# Redesigning a minibinder for an NTF2 family protein

A lone histidine sits beside a phenylalanine on a helix of our target, a nuclear transport factor 2 (NTF2) family protein from *Corynebacterium bovis*. That helix and the neighbouring strands form most of the site for a helical minibinder of 77 residues.

Target sequence: MPVASNRRLAALIEELVGGTEPLEAIADRQLTPDYRQRVNGRWTARDAVLAHFAQLREAARSVEVTVLDEGTTTRPGDAGAPAPADGTAADTAADATADTTTDTGYAERHIVSVTLANGRRSENEVYIFARLAADGRIRSLEEVILPLTDDADDAADAGTSEDATGR

Starting binder sequence: SEERRERLERLEDALDELALEIFAGADDEELEEIYEDIAEEFSAEEIREYAEENEPLGESLEDLIRIALKAAEEEDD

Modelled complex:
Amino acid sequence: MPVASNRRLAALIEELVGGTEPLEAIADRQLTPDYRQRVNGRWTARDAVLAHFAQLREAARSVEVTVLDEGTTTRPGDAGAPAPADGTAADTAADATADTTTDTGYAERHIVSVTLANGRRSENEVYIFARLAADGRIRSLEEVILPLTDDADDAADAGTSEDATGR
Amino acid sequence: SEERRERLERLEDALDELALEIFAGADDEELEEIYEDIAEEFSAEEIREYAEENEPLGESLEDLIRIALKAAEEEDD
């Protein structure tokens, strides 16, 4: 039996882009209400992120995500900050406002391959650090995206629509 | 009518590629360039006709409105 892989973010992407469940239902199950996503330095709030995935879901014929690396992470200070003391208000703290002191870290490096309805393909390598709430929902993602579609492929296809100004 | 259909299909292809660029993290400057490229190739009327025929929702509609406004501005230049 192979070593179990979390694939947490890969599965989320596949569900958001390639699934049929309503996006709000996925988000309520997988993301916190205060979810935010940072891509290449730009923060986007939960509703805008979902709108972007809705747009991509309409455009995509298929999506495949291949996990290259994954693991738990520890932010500075977490190693010396145990869970709230036993026998205290730990139970009540779970219901307070967003209590990020119990958030955990997860990282995933993966390749997202999208095939559009017109047959064109896109591949991006994504480096992601996630913060997870105690209930396992994702509070934030911070990502850097490296396009893998070569310019040579674009040059070979440059004549497809010769009137395009893209050069 | 076949000529018109072919242009609407090209517009759809451009919008699908825009969706990919948004997903890939295009910043505001990159998105503006893409909007301008589409607005240069397609008129505001063509963009509106696409929206009426396809009834896009949410972010897709907002992108179309933004592109249509740019196309109208270029027609004034």

All structures and binding effects here are computed predictions, not measurements. Each candidate mutates the binder and is compared with the working design, the best one so far.

## 1. Leu20Phe

Leu20, on the binder's first helix, nestles against target Leu56, Val114, Leu116 and Ser122. Is Leu20Phe worth pursuing for binding?

No, it is predicted to bind far worse, and no reliable bound arrangement emerges. Phenylalanine is also hydrophobic, but its broad, rigid ring probably fits poorly into the space that leucine fills.

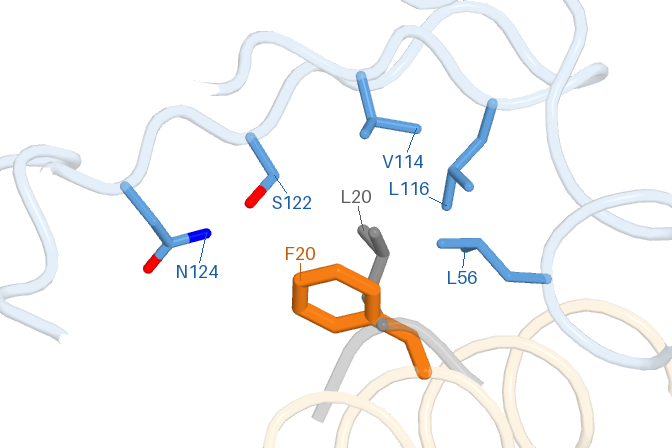
Leu20Phe is overlaid on the earlier pose near target Leu56, Val114, Leu116 and Ser122, with the old side chain gray, the new one orange and target residues blue. Dashes in these pictures mark polar contacts in a single prediction; a bond that most other predictions lack is treated as absent in the text.

## 2. Ala24Asn

One helical turn along, Ala24 only grazes target Asn40, Asn124 and Ile145. What does Ala24Asn do to complex formation?

Complex formation is predicted to be favoured. Asn24 hydrogen-bonds to target Ser122 and Asn124, so its amide seems to reach polar partners that a methyl group cannot use. Among other shifts, binder Glu21 gains a salt bridge to target Arg120, while binder Asp63 loses a hydrogen bond to target Gln55. Ala24Asn enters the working design.

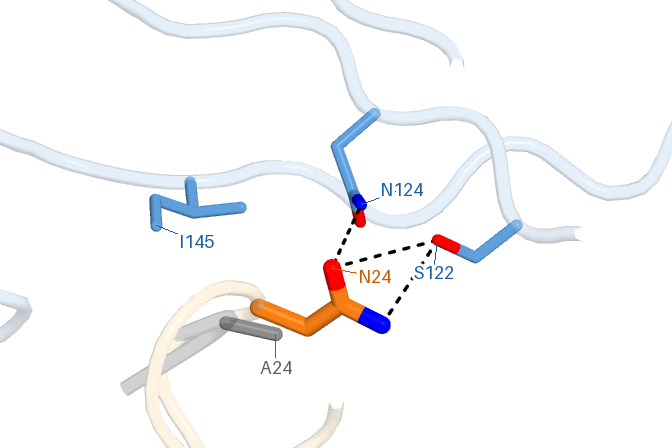
Ala24Asn is shown with target Ser122, Asn124 and Ile145.

## 3. Asp16Glu

Asp16, also on the first helix, rests against target Ala59. Is it true that Asp16Glu would leave binding unaffected?

No, predicted binding drops steeply, and the binder has no dependable placement. The charge is unchanged, which suggests that the extra methylene is hard to accommodate.

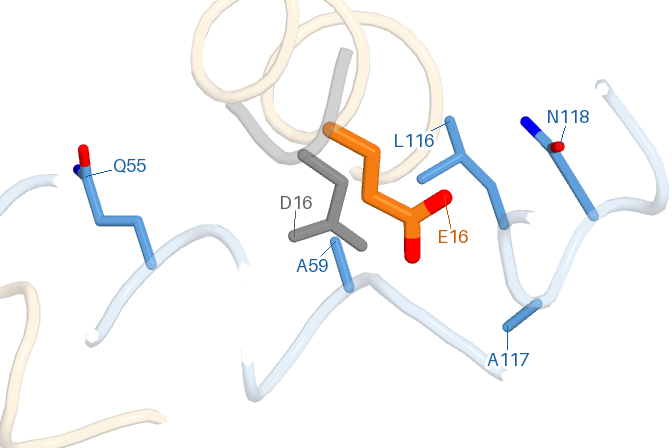
Asp16Glu is shown with target Gln55, Ala59, Leu116, Ala117 and Asn118.

## 4. Phe23Leu

Phe23 reaches from the first helix to target Phe53, Leu56, Val112 and Val114. Is Phe23Leu a mutation to pursue?

No, it is expected to bind far worse, with no convincing complex. Leucine probably lacks the bulk and flat aromatic face that this hydrophobic cluster needs.

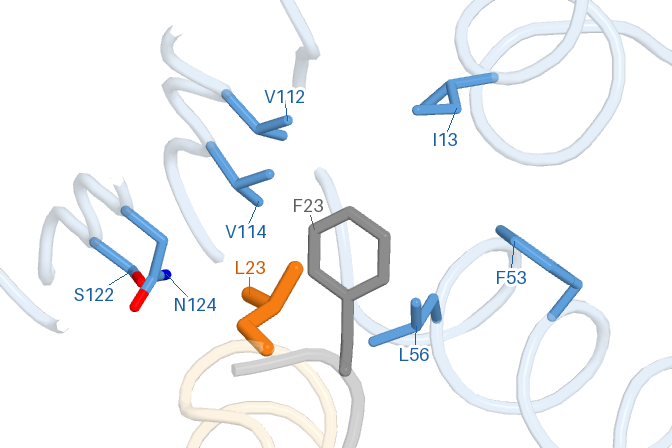
Phe23Leu is shown among target residues including Phe53, Leu56, Val112 and Val114.

## 5. Ile22Leu and Asp28Thr

Ile22 on the first helix leans on target His52, and Asp28 on the second forms a salt bridge with target Arg42. How do Ile22Leu and Asp28Thr affect complex formation?

It is predicted to be strongly disfavoured, and the new contacts cannot be trusted. Threonine removes the salt bridge's negative charge and leucine moves a side-chain branch, so either mutation could be responsible.

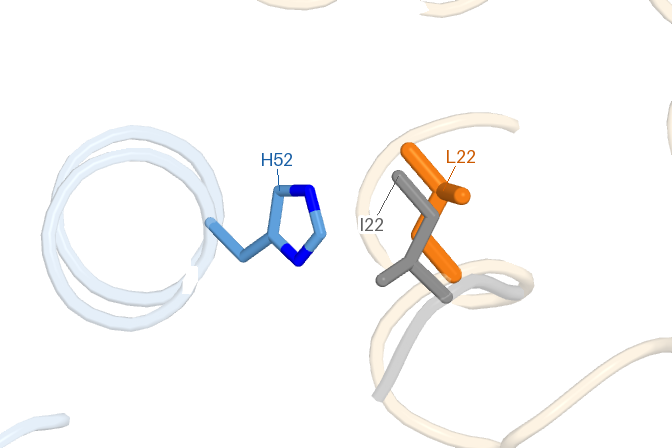
Ile22Leu is shown beside target His52.

## 6. Leu20Ile and Asn24Thr

Leu20 now touches target Val114, Leu116, Arg120 and Ser122, while Asn24 hydrogen-bonds to target Ser122 and Asn124. Would Leu20Ile with Asn24Thr leave binding as it is?

No, modelled binding falls sharply, leaving the binder's position uncertain. Threonine may be too short for asparagine's hydrogen bonds, and both new residues branch at the beta carbon, which helices tend to disfavour. Their effects cannot be separated.

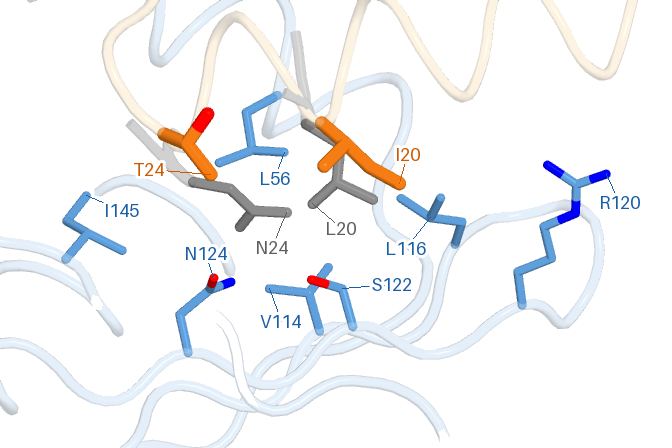
Leu20Ile and Asn24Thr are shown with target residues including Val114, Leu116, Ser122 and Asn124.

## 7. Asp13Glu, Leu20Met and Leu57Val

Asp13 on the first helix brushes target Asn118, Leu20 lies on the patch around target Val114 and Leu116, and binder loop residue Leu57 has no lasting target contact. Is combining Asp13Glu, Leu20Met and Leu57Val worthwhile?

No, predicted binding is far worse, without a well-defined complex. Flexible methionine may fill the patch less snugly than leucine, although the other mutations could contribute.

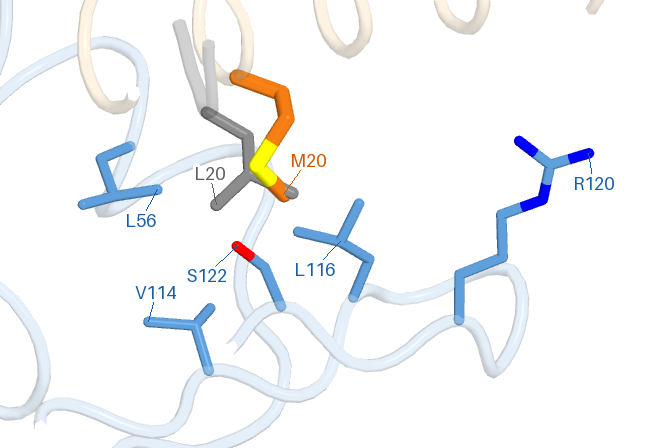
Leu20Met is shown with target Leu56, Val114, Leu116, Arg120 and Ser122.

## 8. Ile22Thr

Ile22 lies against target His52. What should we expect of complex formation after Ile22Thr?

It is predicted to be disfavoured. Thr22 still touches the histidine, but binder Glu17 loses a hydrogen bond to target Asn118. A smaller, more polar side chain probably covers the ring less well, so keeping a contact need not mean keeping its value.

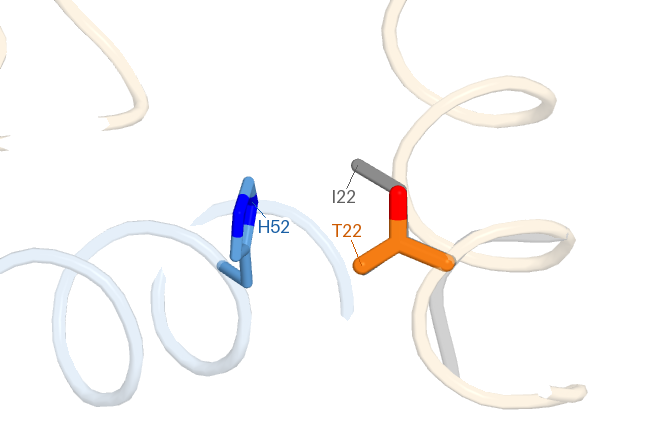
Ile22Thr is shown beside target His52.

## 9. Glu12Ile and Gly25Phe

Glu12 on the first helix has no regular target partner, while the backbone of Gly25, in the following loop, hydrogen-bonds to target Asn40. Is binding indifferent to Glu12Ile and Gly25Phe?

No, it is predicted to drop heavily, and no credible docking remains. A bulky ring may crowd the loop or prevent a backbone shape that glycine allows, but neither mutation is tested alone.

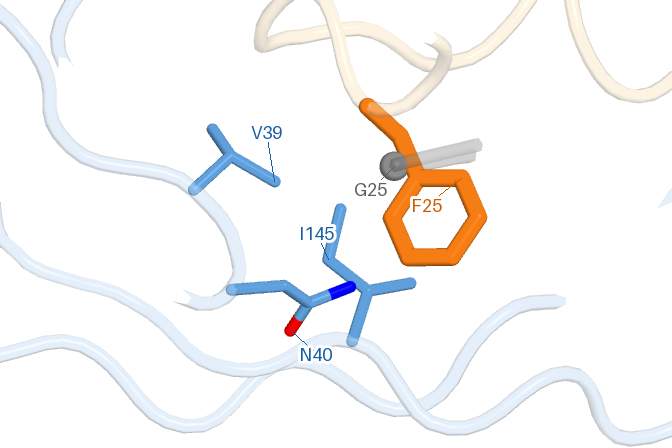
Gly25Phe is shown with target Val39, Asn40 and Ile145.

## 10. Leu8Phe and Ser60Gly

Leu8 on the first helix makes no persistent target contact, and Ser60 on the fourth hydrogen-bonds to target His52. Are Leu8Phe and Ser60Gly worth pursuing together?

Yes, the pair is predicted to bind better, and both join the working design. Phe8 finds no steady partner, while Gly60 gives up the hydrogen bond and only skims target Ala51, Ala54, Gln55 and Glu58. These contacts do not explain the gain.

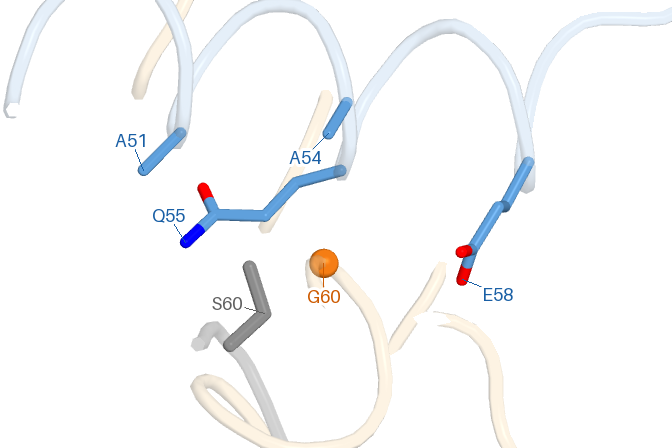
Ser60Gly is shown with target Ala51, Ala54, Gln55 and Glu58, with the old binder overlaid on the new pose.

## 11. Ala19Glu, Leu20His and Leu61Val

On the first helix, Ala19 meets target Gln55, and Leu20 meets target Val114, Leu116 and Ser122. On the fourth, the backbone of Leu61 hydrogen-bonds to target Glu58. How does complex formation respond to Ala19Glu, Leu20His and Leu61Val?

It is predicted to be strongly disfavoured, with no trustworthy binding geometry. Burying polar groups in place of two nonpolar side chains is a plausible cost, though no single mutation can be blamed.

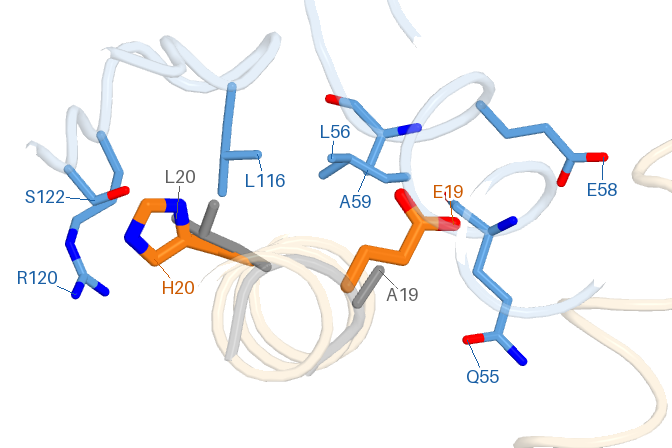
Leu20His and Ala19Glu are overlaid on the earlier pose near target residues including Gln55, Leu56, Leu116 and Ser122.

## 12. Asp28Val and Leu64Ile

Asp28 pairs with target Arg42, and Leu64 on the fourth helix presses against target Gln55. Would binding stay the same with Asp28Val and Leu64Ile?

No, it is expected to drop. Val28 loses the salt bridge, and Ile64 scarcely reaches the glutamine. Either loss could account for the decline.

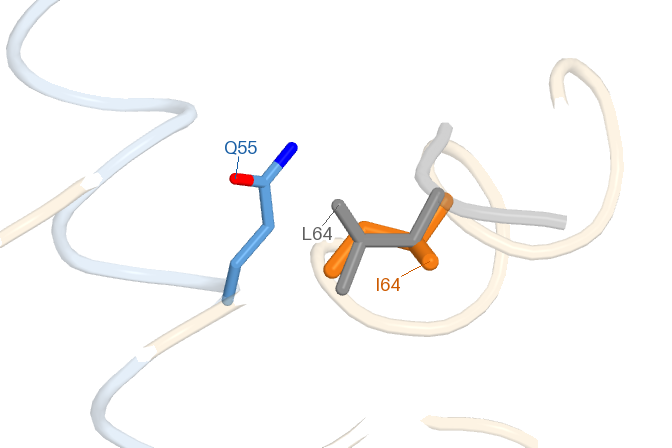
Leu64Ile is shown beside target Gln55.

## 13. Ile22Leu and Gly58Ala

Ile22 contacts target His52, and binder loop residue Gly58 lightly touches target Glu58. Does Ile22Leu with Gly58Ala merit pursuit?

No, computed binding is far worse, and the binder cannot be placed with confidence. Both candidates containing Ile22Leu fare badly, hinting that isoleucine's shape matters, but each carries a second mutation.

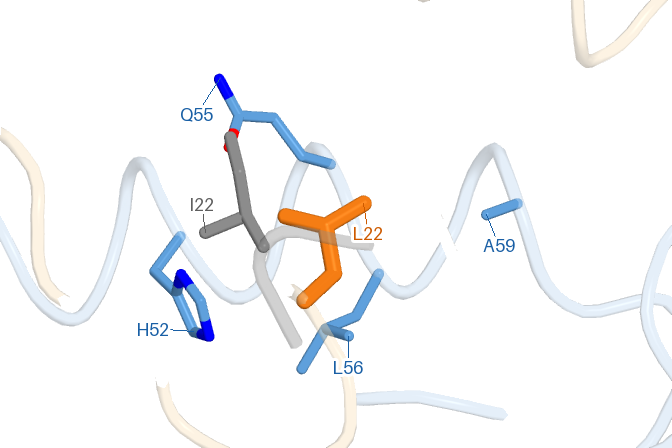
Ile22Leu is shown with target His52, Gln55, Leu56 and Ala59.

## 14. Ala19Ile and Phe23Leu

Ala19 sits against target Gln55, and Phe23 among target Phe53, Leu56, Val112 and Val114. What happens to complex formation with Ala19Ile and Phe23Leu?

It is predicted to be strongly disfavoured, with no clear bound structure. Phe23Leu alone has a similar effect, and extra bulk one turn away apparently cannot replace the ring.

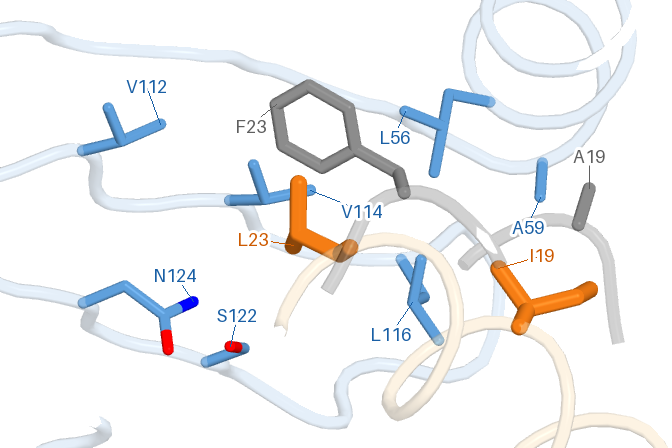
Phe23Leu and Ala19Ile are shown with target residues including Leu56, Ala59, Val112 and Val114.

## 15. Glu59Pro and Glu62Ala

At the start of the fourth helix, Glu59 grazes target Glu58, while Glu62 has no consistent target contact. Is it true that Glu59Pro and Glu62Ala would leave binding unaffected?

No, predicted binding rises, and both are carried forward. Pro59 and Ala62 add no contacts themselves, but the backbone of binder Gly60 now hydrogen-bonds to target Glu58, and binder Asp63 to target Gln55. Proline may steady the helix start, and removing acidic groups may ease repulsion from the target's glutamate.

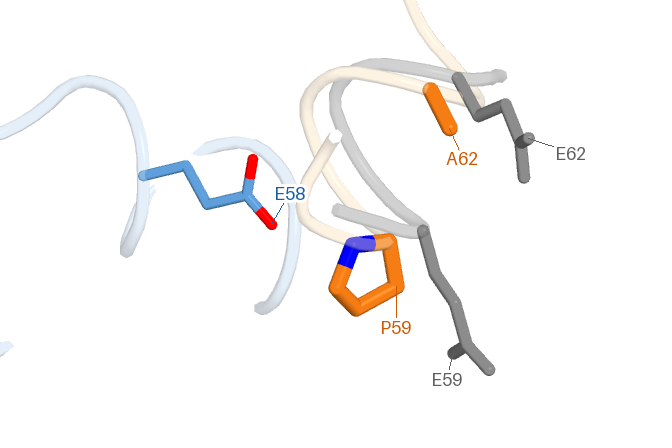
Glu59Pro and Glu62Ala are shown near target Glu58.

## 16. Leu20Ile and Ile67Ser

Leu20 rests on target Val114, Leu116 and Ser122, and Ile67 on the fourth helix just reaches target Gln55. Is Leu20Ile with Ile67Ser worth pursuing?

No, it is predicted to bind far worse. Ile20 keeps leucine's partners and adds target Leu56, while Ser67 loses a marginal contact, so the contacts hardly explain so large a fall. Isoleucine may fit less comfortably, or serine may weaken the binder's own packing.

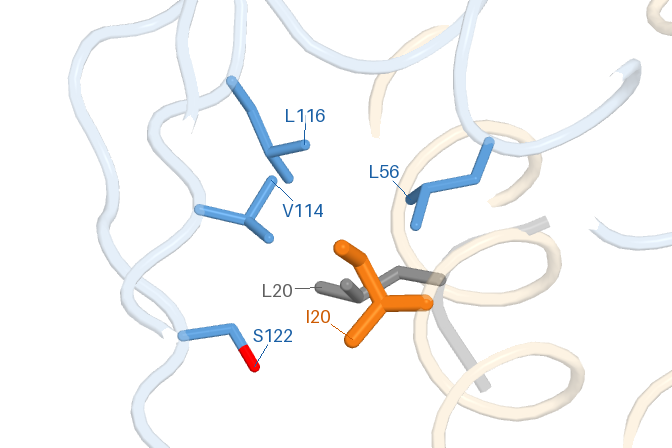
Leu20Ile is shown with target Leu56, Val114, Leu116 and Ser122.

## 17. Glu12Arg, Ala14Gly and Glu30Lys

Glu12 and Ala14 on the first helix, and Glu30 on the second, all lack steady target partners. How do Glu12Arg, Ala14Gly and Glu30Lys affect complex formation?

It is predicted to be favoured, and all three are kept. Arg12 hydrogen-bonds to the backbone of target Glu58, Lys30 brushes target Asp150, and Gly14 remains unengaged. The new bond and the positive charges near acidic target residues may help, though the credit cannot be divided.

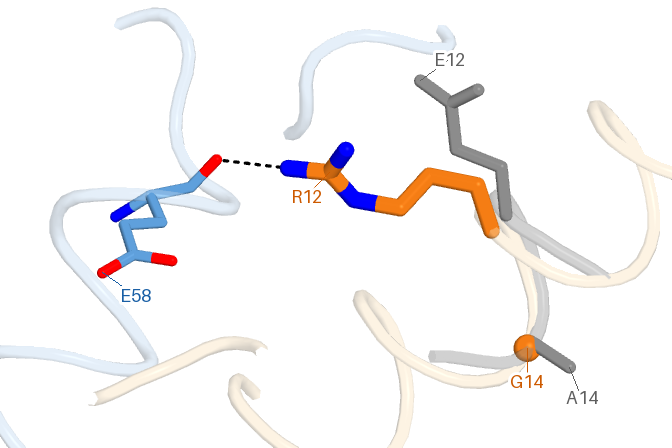
Glu12Arg and Ala14Gly are shown with target Glu58.

## The resulting design

Candidate 17 is the best overall, with a confidently modelled interface and far better predicted binding than the start. It carries Leu8Phe, Glu12Arg, Ala14Gly, Ala24Asn, Glu30Lys, Glu59Pro, Ser60Gly and Glu62Ala.

Final binder sequence: SEERRERFERLRDGLDELALEIFNGADDEKLEEIYEDIAEEFSAEEIREYAEENEPLGPGLADLIRIALKAAEEEDD

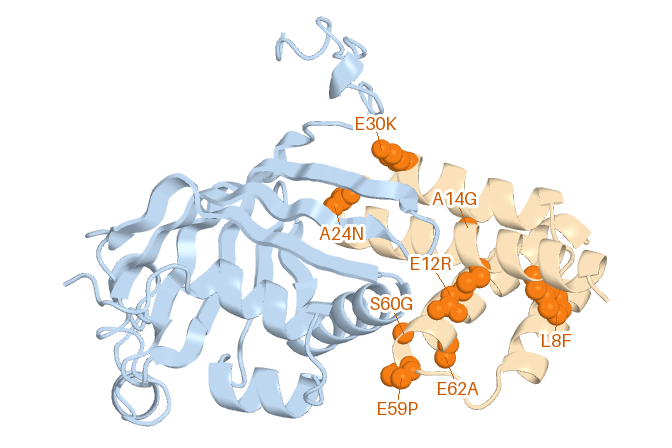
The whole final complex shows the target in pale blue and the binder in pale orange, with side chains that differ from the start as orange spheres.

## What this target wants from a binder

The predictions favour an interface carried by the binder's first helix. Its centre is aromatic Phe23, against target Phe53, Leu56, Val112 and Val114, and aliphatic Leu20, against target Val114 and Leu116. Alongside them, hydrophobic Ile22 covers target His52, the amide of Asn24 bonds to target Ser122 and Asn124, and short Asp16 fits beside target Ala59.

Around this centre, they favour hydrogen bonds to target Glu58, from binder Arg12 and the backbone of binder Gly60 and Leu61, along with less negative charge on the binder. That evidence comes from combined mutations, as does the case for retaining binder Ala19, Gly25, Asp28 and Leu64.

The predictions argue most directly against putting phenylalanine at binder position 20, removing the ring at 23, lengthening the acid at 16, or making 22 smaller and polar. At this site, even a substitution that preserves charge or hydrophobicity can carry a large predicted cost when it changes shape.